Designing a helical minibinder against a plasmid stabilization protein

The chemical problem at this site was to cover a stretch of hydrophobic side chains, contributed by helices and strands, while also accommodating the arginines, histidines and serines around them. Burying nonpolar surface generally favors association, but burying a polar group without a partner carries a cost. The target was a plasmid stabilization protein from Pseudomonadota, and the binder had 89 residues. All structures and binding effects here are model predictions, and experiments might show otherwise.

Target sequence: MRHFFSAEALSDLQRLHDFIAQENPAAASHVARELLDGISGLRRFPRMGKRVVIAPEQQAPDEIRDWLTGNYIVRYLILDDRIIILRIWHGKEDRG

Starting binder sequence: SVENVDELLFDNTFLEFLTMFILSDPNVSKATLEEERKKLETLRDEAIKLKKKATDKEDRKALQDALNKIKKLIKKVNKKIAEIDKAAQ

This is the structural model for those sequences.
């Protein structure tokens, strides 16, 4: 598999970039470094994120996790030898 | 090896978005842009080396696509550096 980011995650990154460029462009370099360095860290330590809770008493598979860093939430899938980044949200965003 | 190709493709996606964010910063320094250009040039050179060794058709195509993207990013960074140099004159 050649893709470590889902199509949705790539769209999320573009949306986050557009938001930051519009609202706080001076922070763009710092945000990019923190977010993308954190994603690189997930590749080394895949189980450091928390299991996703879909609803009260209902949890997603253990292989799907959320990792929280600063103002961002990264949802990812753990496979045997890698991870796939599924979604990326800013903490103020509706995760719907 | 397959791991080296996959790692390069991840790094290409990583640098693509990092560069996009850096280019959006109106106060970005020339030094930051030069550092980013060096990373892109290193990745380009690694992709060229891996492509020469690749025997798998799918790997060669993915590496060529990555090279095309890296070259476009370097052009954008160079354009921004030139704009900074012109503004300093």
């Amino acid at each position: 598999m050649r893709h470590f980011f889902s199509a949705e995650a790539l769209s999320d990154l573009q949306r986050l970039h557009d938001f930051i460029a519009q609202e706080n462009p001076a922070a763009a370099s710092h945000v990019a470094r923190e977010l993308l360095d954190g994603i690189s860290g997930l590749r080394r330590f895949p189980r450091m994120g928390k299991r996703v809770v879909i609803a009260p008493e209902q949890q997603a598979p253990d292989e799907i996790r959320d990792w929280l860093t600063g103002n961002y939430i990264v949802r990812y899938l753990i496979l045997d030898d890698r991870i796939i980044i599924l979604r990326i949200w800013h903490g103020k965003e509706d995760r719907g | 090896s397959v791991e080296n190709v996959d790692e390069l493709l991840f790094d290409n996606t990583f640098l693509e978005f990092l560069t996009m964010f850096i280019l959006s910063d109106p106060n970005v320094s020339k030094a930051t842009l030069e550092e980013e250009r060096k990373k892109l040039e290193t990745l380009r050179d690694e992709a060229i080396k891996l492509k020469k060794k690749a025997t798998d058709k799918e790997d060669r195509k993915a590496l060529q696509d990555a090279l095309n993207k890296i070259k476009k990013l370097i052009k954008k960074v160079n354009k921004k550096i030139a704009e900074i140099d012109k503004a300093a004159q």

The starting binder made most of its contacts through its first helix and the following loop. Each new design was compared with the parent sequence, meaning the best one found up to that point.

The Phe10Tyr variant was predicted to be a worse binder than the parent sequence. The binder's Phe10 had rested against target Phe4, Phe5 and Arg43, whereas the variant could not be placed on the target with confidence. Tyrosine adds only a hydroxyl, which may have found too little room or no partner there.

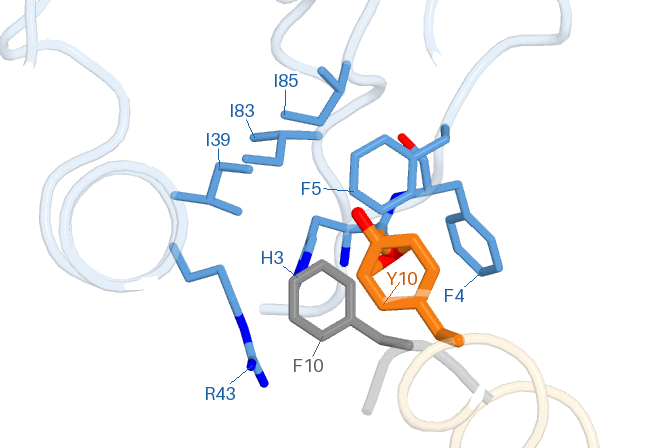
Phe10Tyr near target Phe4, Phe5 and Arg43, with the old side chain gray, the new one orange and target residues blue. Only one of the repeated predictions is pictured each time, with dashes for its possible hydrogen bonds; the description keeps to bonds found in a majority of the models.

Introducing Phe14Leu gave a large improvement in predicted binding. In the middle of the binder's first helix, phenylalanine had packed only on target Leu36, while leucine also reached Phe5, Ile39 and Ser40. The smaller, branched side chain apparently fitted between strand and helix better than a flat ring. This design became the parent sequence.

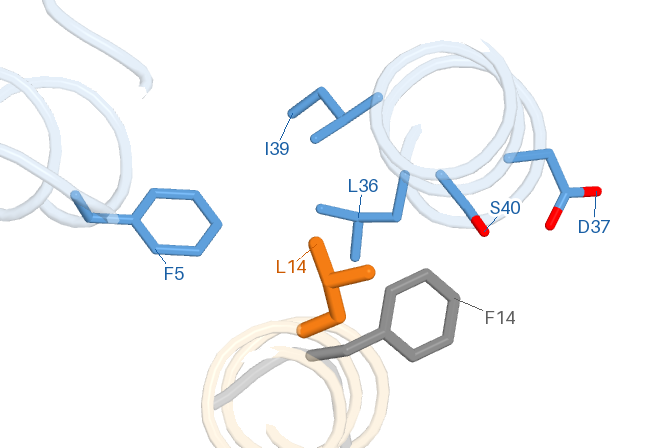
Phe14Leu with target Phe5, Leu36, Ile39 and Ser40.

The computed verdict on Leu18Ala/Asp59Tyr was improved binding. Leu18 had packed on target Ala32 and Leu36, which alanine only grazed. Asp59, in the binder's third helix, had formed a salt bridge with target Arg2, and tyrosine made no lasting contact. Elsewhere, binder Asp6 traded its Arg2 salt bridge and Phe4 contact for a hydrogen bond to the Arg2 backbone and packing on Met1, while binder Phe10 gained target His3. The helix may have settled differently, but neither mutation could be credited alone. Both were carried forward.

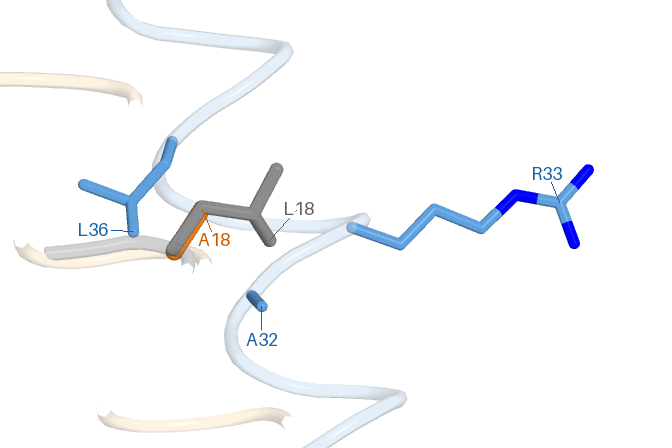
Leu18Ala with target Ala32, Arg33 and Leu36.

Glu3Gln was predicted to bind about as well as the parent sequence. Near the start of the binder, Glu3 had only brushed target Arg2, and glutamine held no steady contact. Binder Asp6 also lost its contacts with target Met1 and the Arg2 backbone. The charge at this edge seemed to matter little, and Glu3 stayed.

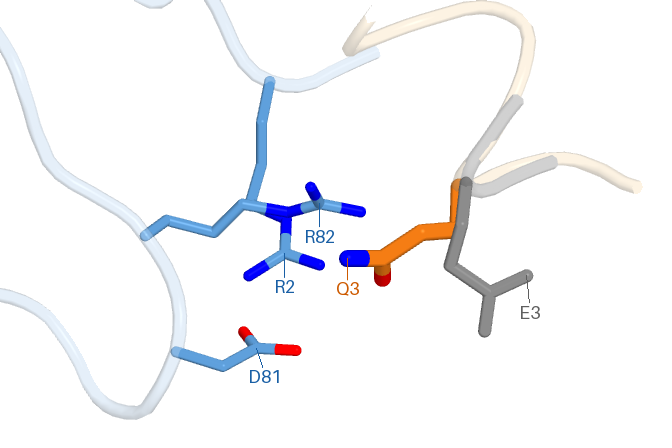
Glu3Gln near target Arg2, Asp81 and Arg82.

Introducing Asp11Asn/Leu14Glu brought a steep decline in predicted binding, and no reliable complex emerged. The binder lost the charge that had paired Asp11 with target Arg43, and acquired a carboxylate where Leu14 had nestled among target Phe5, Leu36 and Ile39. Either change could plausibly have done harm, so the pair was rejected without their effects being separated.

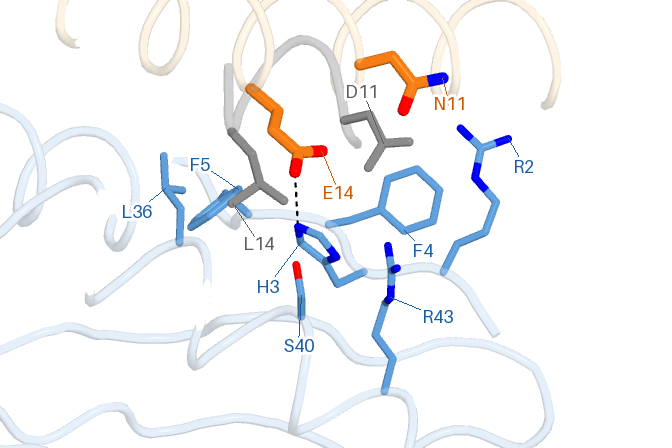
Asp11Asn/Leu14Glu near target Phe5, Leu36, Ser40 and Arg43.

For Asp25Trp, the verdict was sharply reduced binding in the model. In the loop after the binder's first helix, Asp25 had touched target Ala26 and Ser29 and hydrogen bonded to the serine. Tryptophan kept the packing but lost the bond, and binder Asp6 returned to its original contacts. A small polar group probably suited this rim better than a bulky ring.

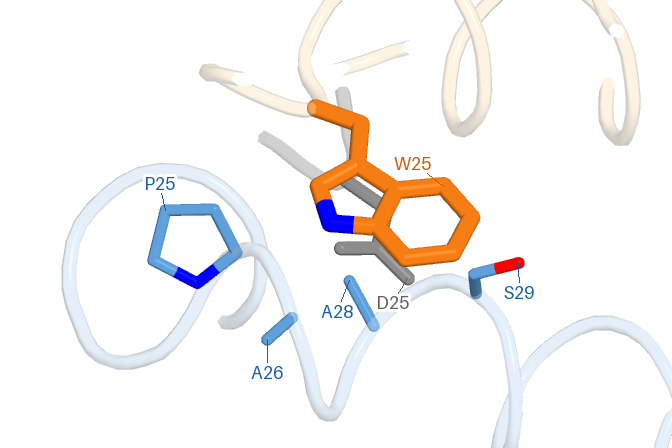
Asp25Trp with target Ala26 and Ser29.

The Glu7Asp variant was expected to be about as good a binder as the parent sequence. Binder Glu7 had made only glancing contact with target His3 and Arg43, and the shorter aspartate formed a salt bridge with Arg43. An ion pair can gain little once the cost of shedding water is paid, which may explain the result. The mutation was not kept.

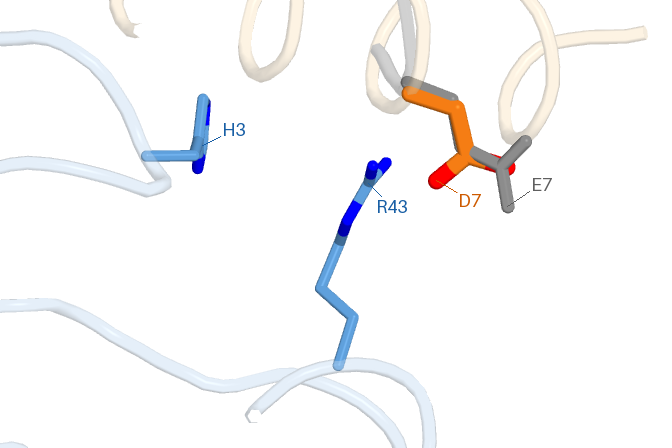
Glu7Asp with target His3 and Arg43.

With Met20Glu came a large decline in predicted binding. Late in the binder's first helix, Met20 had packed on target His17 and hydrogen bonded to it through its own backbone. The variant had no dependable pose, perhaps because a carboxylate was a poor substitute for methionine's nonpolar surface.

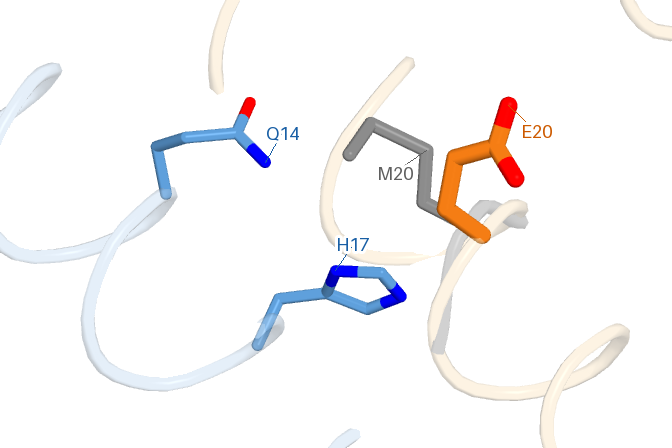
Met20Glu laid onto the parent's pose, near target Gln14 and His17.

The computed verdict on Met20Phe was greatly reduced binding, again without a trustworthy pose. Hydrophobicity alone was therefore not enough at this binder position. The flexible, unbranched methionine may have lain against target His17 in a way that a rigid ring could not.

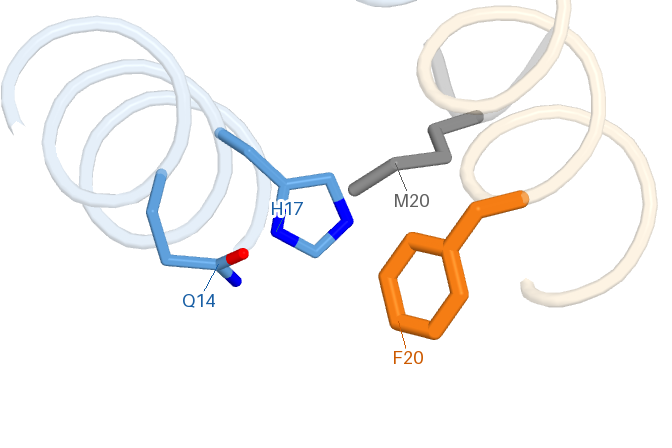
Met20Phe near target Gln14 and His17.

Phe10Leu/Ala18Tyr was predicted to be a far worse binder than the parent sequence. Binder Phe10 had by now been touching target His3, Phe4, Phe5, Ile39, Arg43 and Ile85, and leucine lost Phe4 and both isoleucines. Tyr18 packed on target Ala32 and Arg33 and hydrogen bonded to the arginine, where alanine had made little contact. However, binder Leu14 left target Ser40, binder Phe17 left target Leu36, and binder Lys39 approached the like charge of Arg33. The new contacts apparently did not offset the losses.

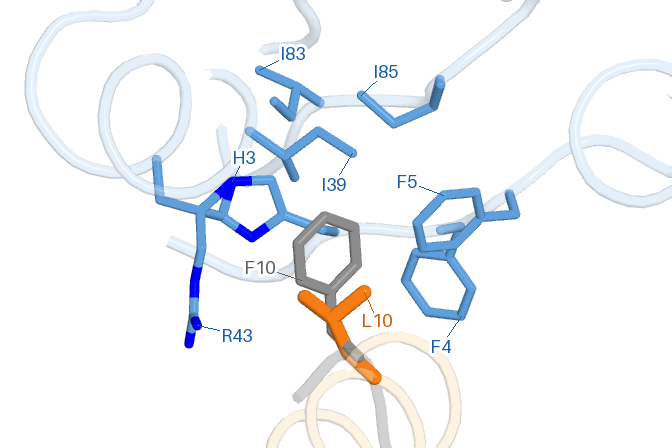
The Phe10Leu mutation of this pair, with target His3, Phe4, Phe5, Ile39, Arg43 and Ile85.

Introducing Phe10Leu alone also produced a large decline in predicted binding. Leucine retained target Phe4, Phe5 and Arg43 but missed His3, Ile39 and Ile85, suggesting an underfilled pocket. This mutation could thus have accounted for the previous result, leaving the effect of Ala18Tyr unresolved.

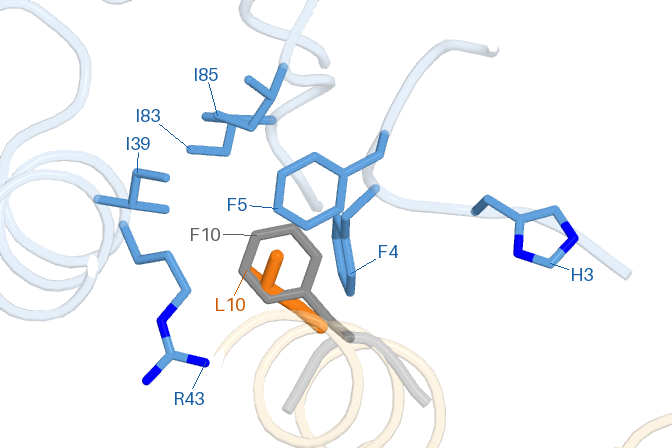
Phe10Leu alone, with target His3, Phe4, Phe5, Ile39, Arg43 and Ile85.

The verdict on Glu7Asn was improved binding in the model. Where glutamate had hardly touched the target, asparagine hydrogen bonded to the backbones of Met1 and His3 and to the His3 side chain, and packed on Arg43. Binder Glu3 now packed on and hydrogen bonded to target Met1, while binder Asp6 exchanged its Met1 and backbone contacts for the Arg2 salt bridge. An amide both donates and accepts hydrogen bonds, which probably let it engage the target's backbone as the similarly sized aspartate had not. This design became the parent sequence.

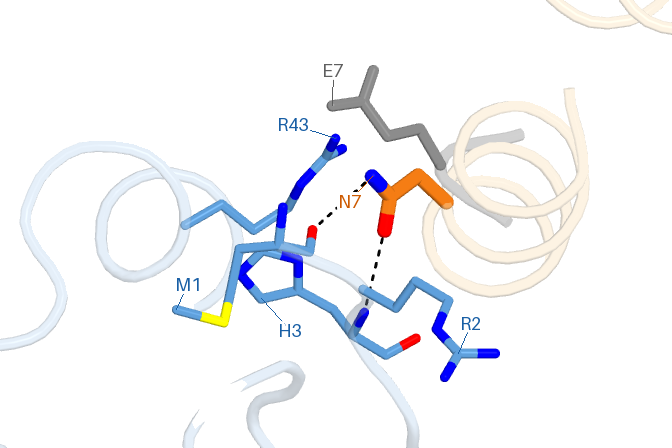
Glu7Asn with target Met1, Arg2, His3 and Arg43.

The Phe17Trp variant was expected to bind far less well than the parent sequence. Binder Phe17 had packed on target Leu13, Gln14 and Leu36. Tryptophan gave up Gln14, reached Ile20, Ala32 and Leu35, and hydrogen bonded to the Leu13 backbone. Its neighbors suffered, however: binder Leu14 lost target Ser40, Met20 lost its bond to target His17, and Phe21 lost target Leu16. The larger ring seemed to gain its contacts by displacing the helix.

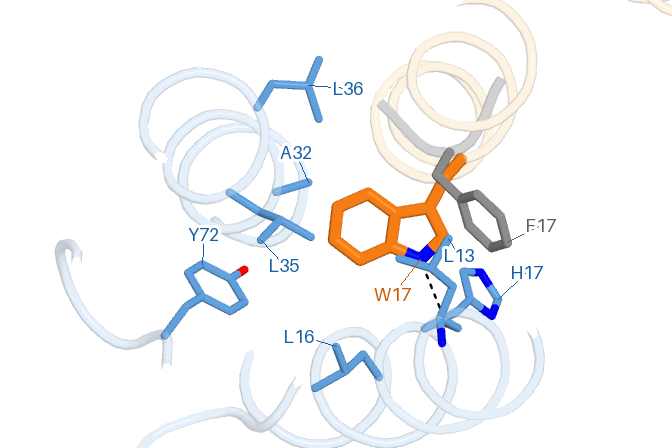
Phe17Trp with target Leu13, Leu16, His17, Ala32, Leu35 and Leu36.

Introducing Met20Arg led to a steep decline in predicted binding. Arginine kept the backbone bond to target His17 and added a hydrogen bond to Gln14, but no longer packed on the histidine. Farther away, binder Asn7 lost its bonds to the target backbone, and binder Glu3 left target Arg2. The new polar contact apparently could not replace methionine's fit.

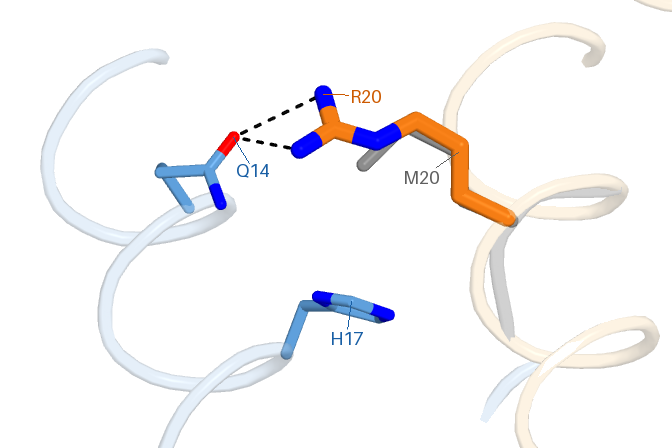
Met20Arg with target Gln14 and His17.

For Asp11Tyr, the computed verdict was greatly reduced binding. The binder's salt bridge to target Arg43 was removed, and no confident placement was found. Both designs lacking Asp11 had fared badly, consistent with a need for its charge, although tyrosine's bulk could also have contributed.

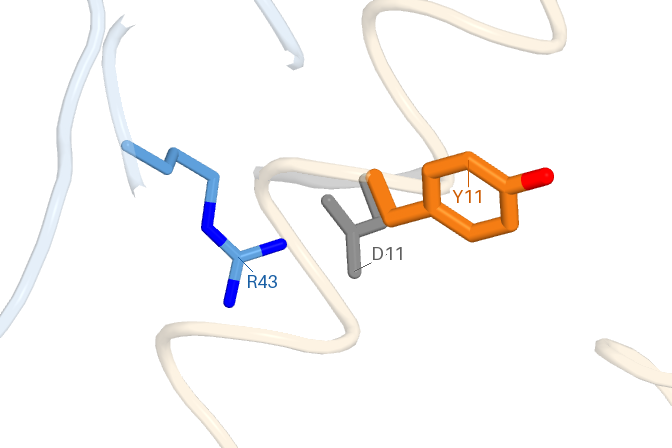
Asp11Tyr laid onto the parent's pose, near target Arg43.

Val2Ile/Phe21Gly was predicted to be a much worse binder than the parent sequence, and its pose was uncertain. Binder Val2 had scarcely reached target Arg2, whereas Phe21 had lain among target Leu16, His17, Ile20, Ala28, Val31, Ala32 and Leu36. Glycine would empty that pocket and tends to destabilize helices, making it the likelier cause, although it was not tested alone.

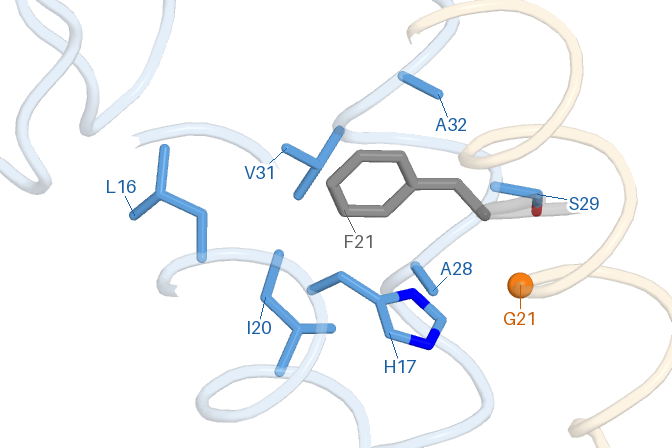
The Phe21Gly mutation of this pair, near target Leu16, His17, Ile20, Ala28, Val31 and Ala32.

Introducing Phe10Trp caused a large decline in predicted binding. Tryptophan kept most of phenylalanine's partners but lost target Arg43, and binder Glu3 slipped off target Arg2. These modest changes hardly explained so large an effect. Together with the tyrosine and leucine results, it suggested a pocket closely matched to phenylalanine.

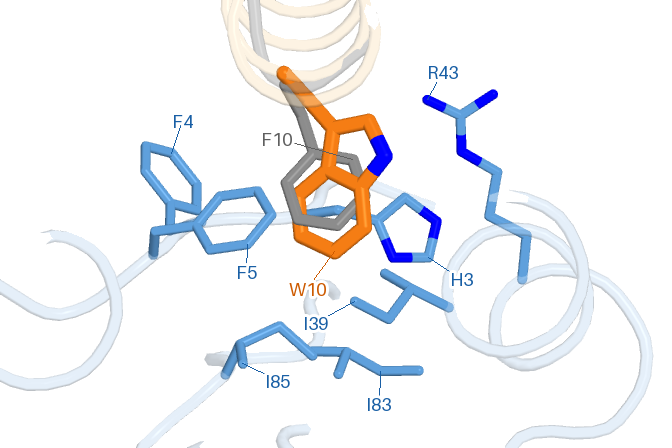
Phe10Trp with target His3, Phe4, Phe5, Ile39, Arg43 and Ile85.

The verdict on Met20Pro was reduced binding in the model. Proline held no stable contact with target His17 or any other target residue. Binder Phe21 and Ile22 gained target Ala21 and Arg33 respectively, but binder Leu14 lost Ser40, and Phe17 lost Gln14 and Leu36. Proline may have distorted the helix and, like the other replacements, failed to reproduce methionine's packing.

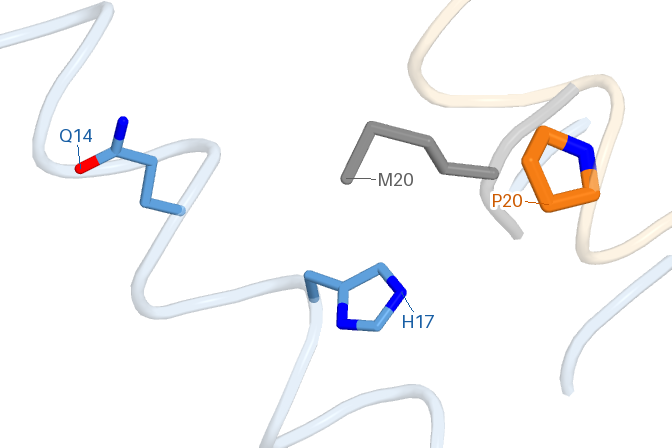
Met20Pro near target Gln14 and His17.

The best design overall was therefore Glu7Asn/Phe14Leu/Leu18Ala/Asp59Tyr. It had a confidently modelled interface and was predicted to bind far better than the starting binder.

Final binder sequence: SVENVDNLLFDNTLLEFATMFILSDPNVSKATLEEERKKLETLRDEAIKLKKKATDKEYRKALQDALNKIKKLIKKVNKKIAEIDKAAQ

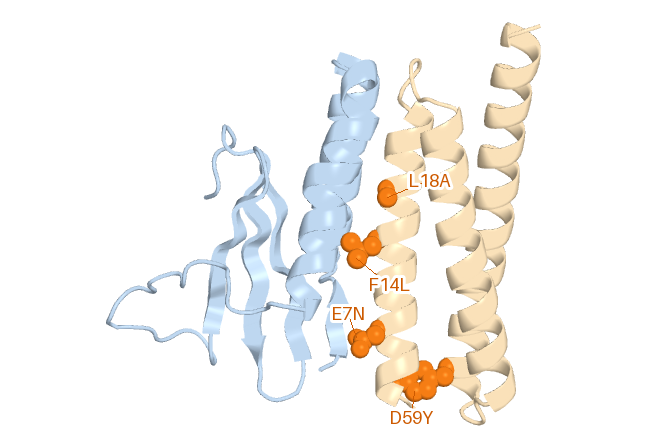
The final complex, with the target pale blue, the binder pale orange and the side chains that differ from the start shown as orange spheres.

The predictions favored a binder helix with closely fitted nonpolar side chains: Phe10 against target Phe4, Phe5, Ile39 and Ile85, Leu14 between target Phe5 and Leu36, Phe17 on target Leu13 and Leu36, and Met20 on target His17. Binder Phe21, filling the pocket around target Ile20 and Ala32, also appeared important. Ala18 and Tyr59 were supported only as a pair.

Around this core, the predictions favored short polar side chains with specific partners: binder Asn7 for the target's N-terminal backbone, Asp11 for target Arg43 and Asp25 for target Ser29. They argued against larger rings at binder positions 10, 17 and 25, an underfilled pocket at 10, charged, aromatic or proline replacements at 20, and probably a buried charge at 14. Above all, they favored new contacts that left the neighboring ones intact.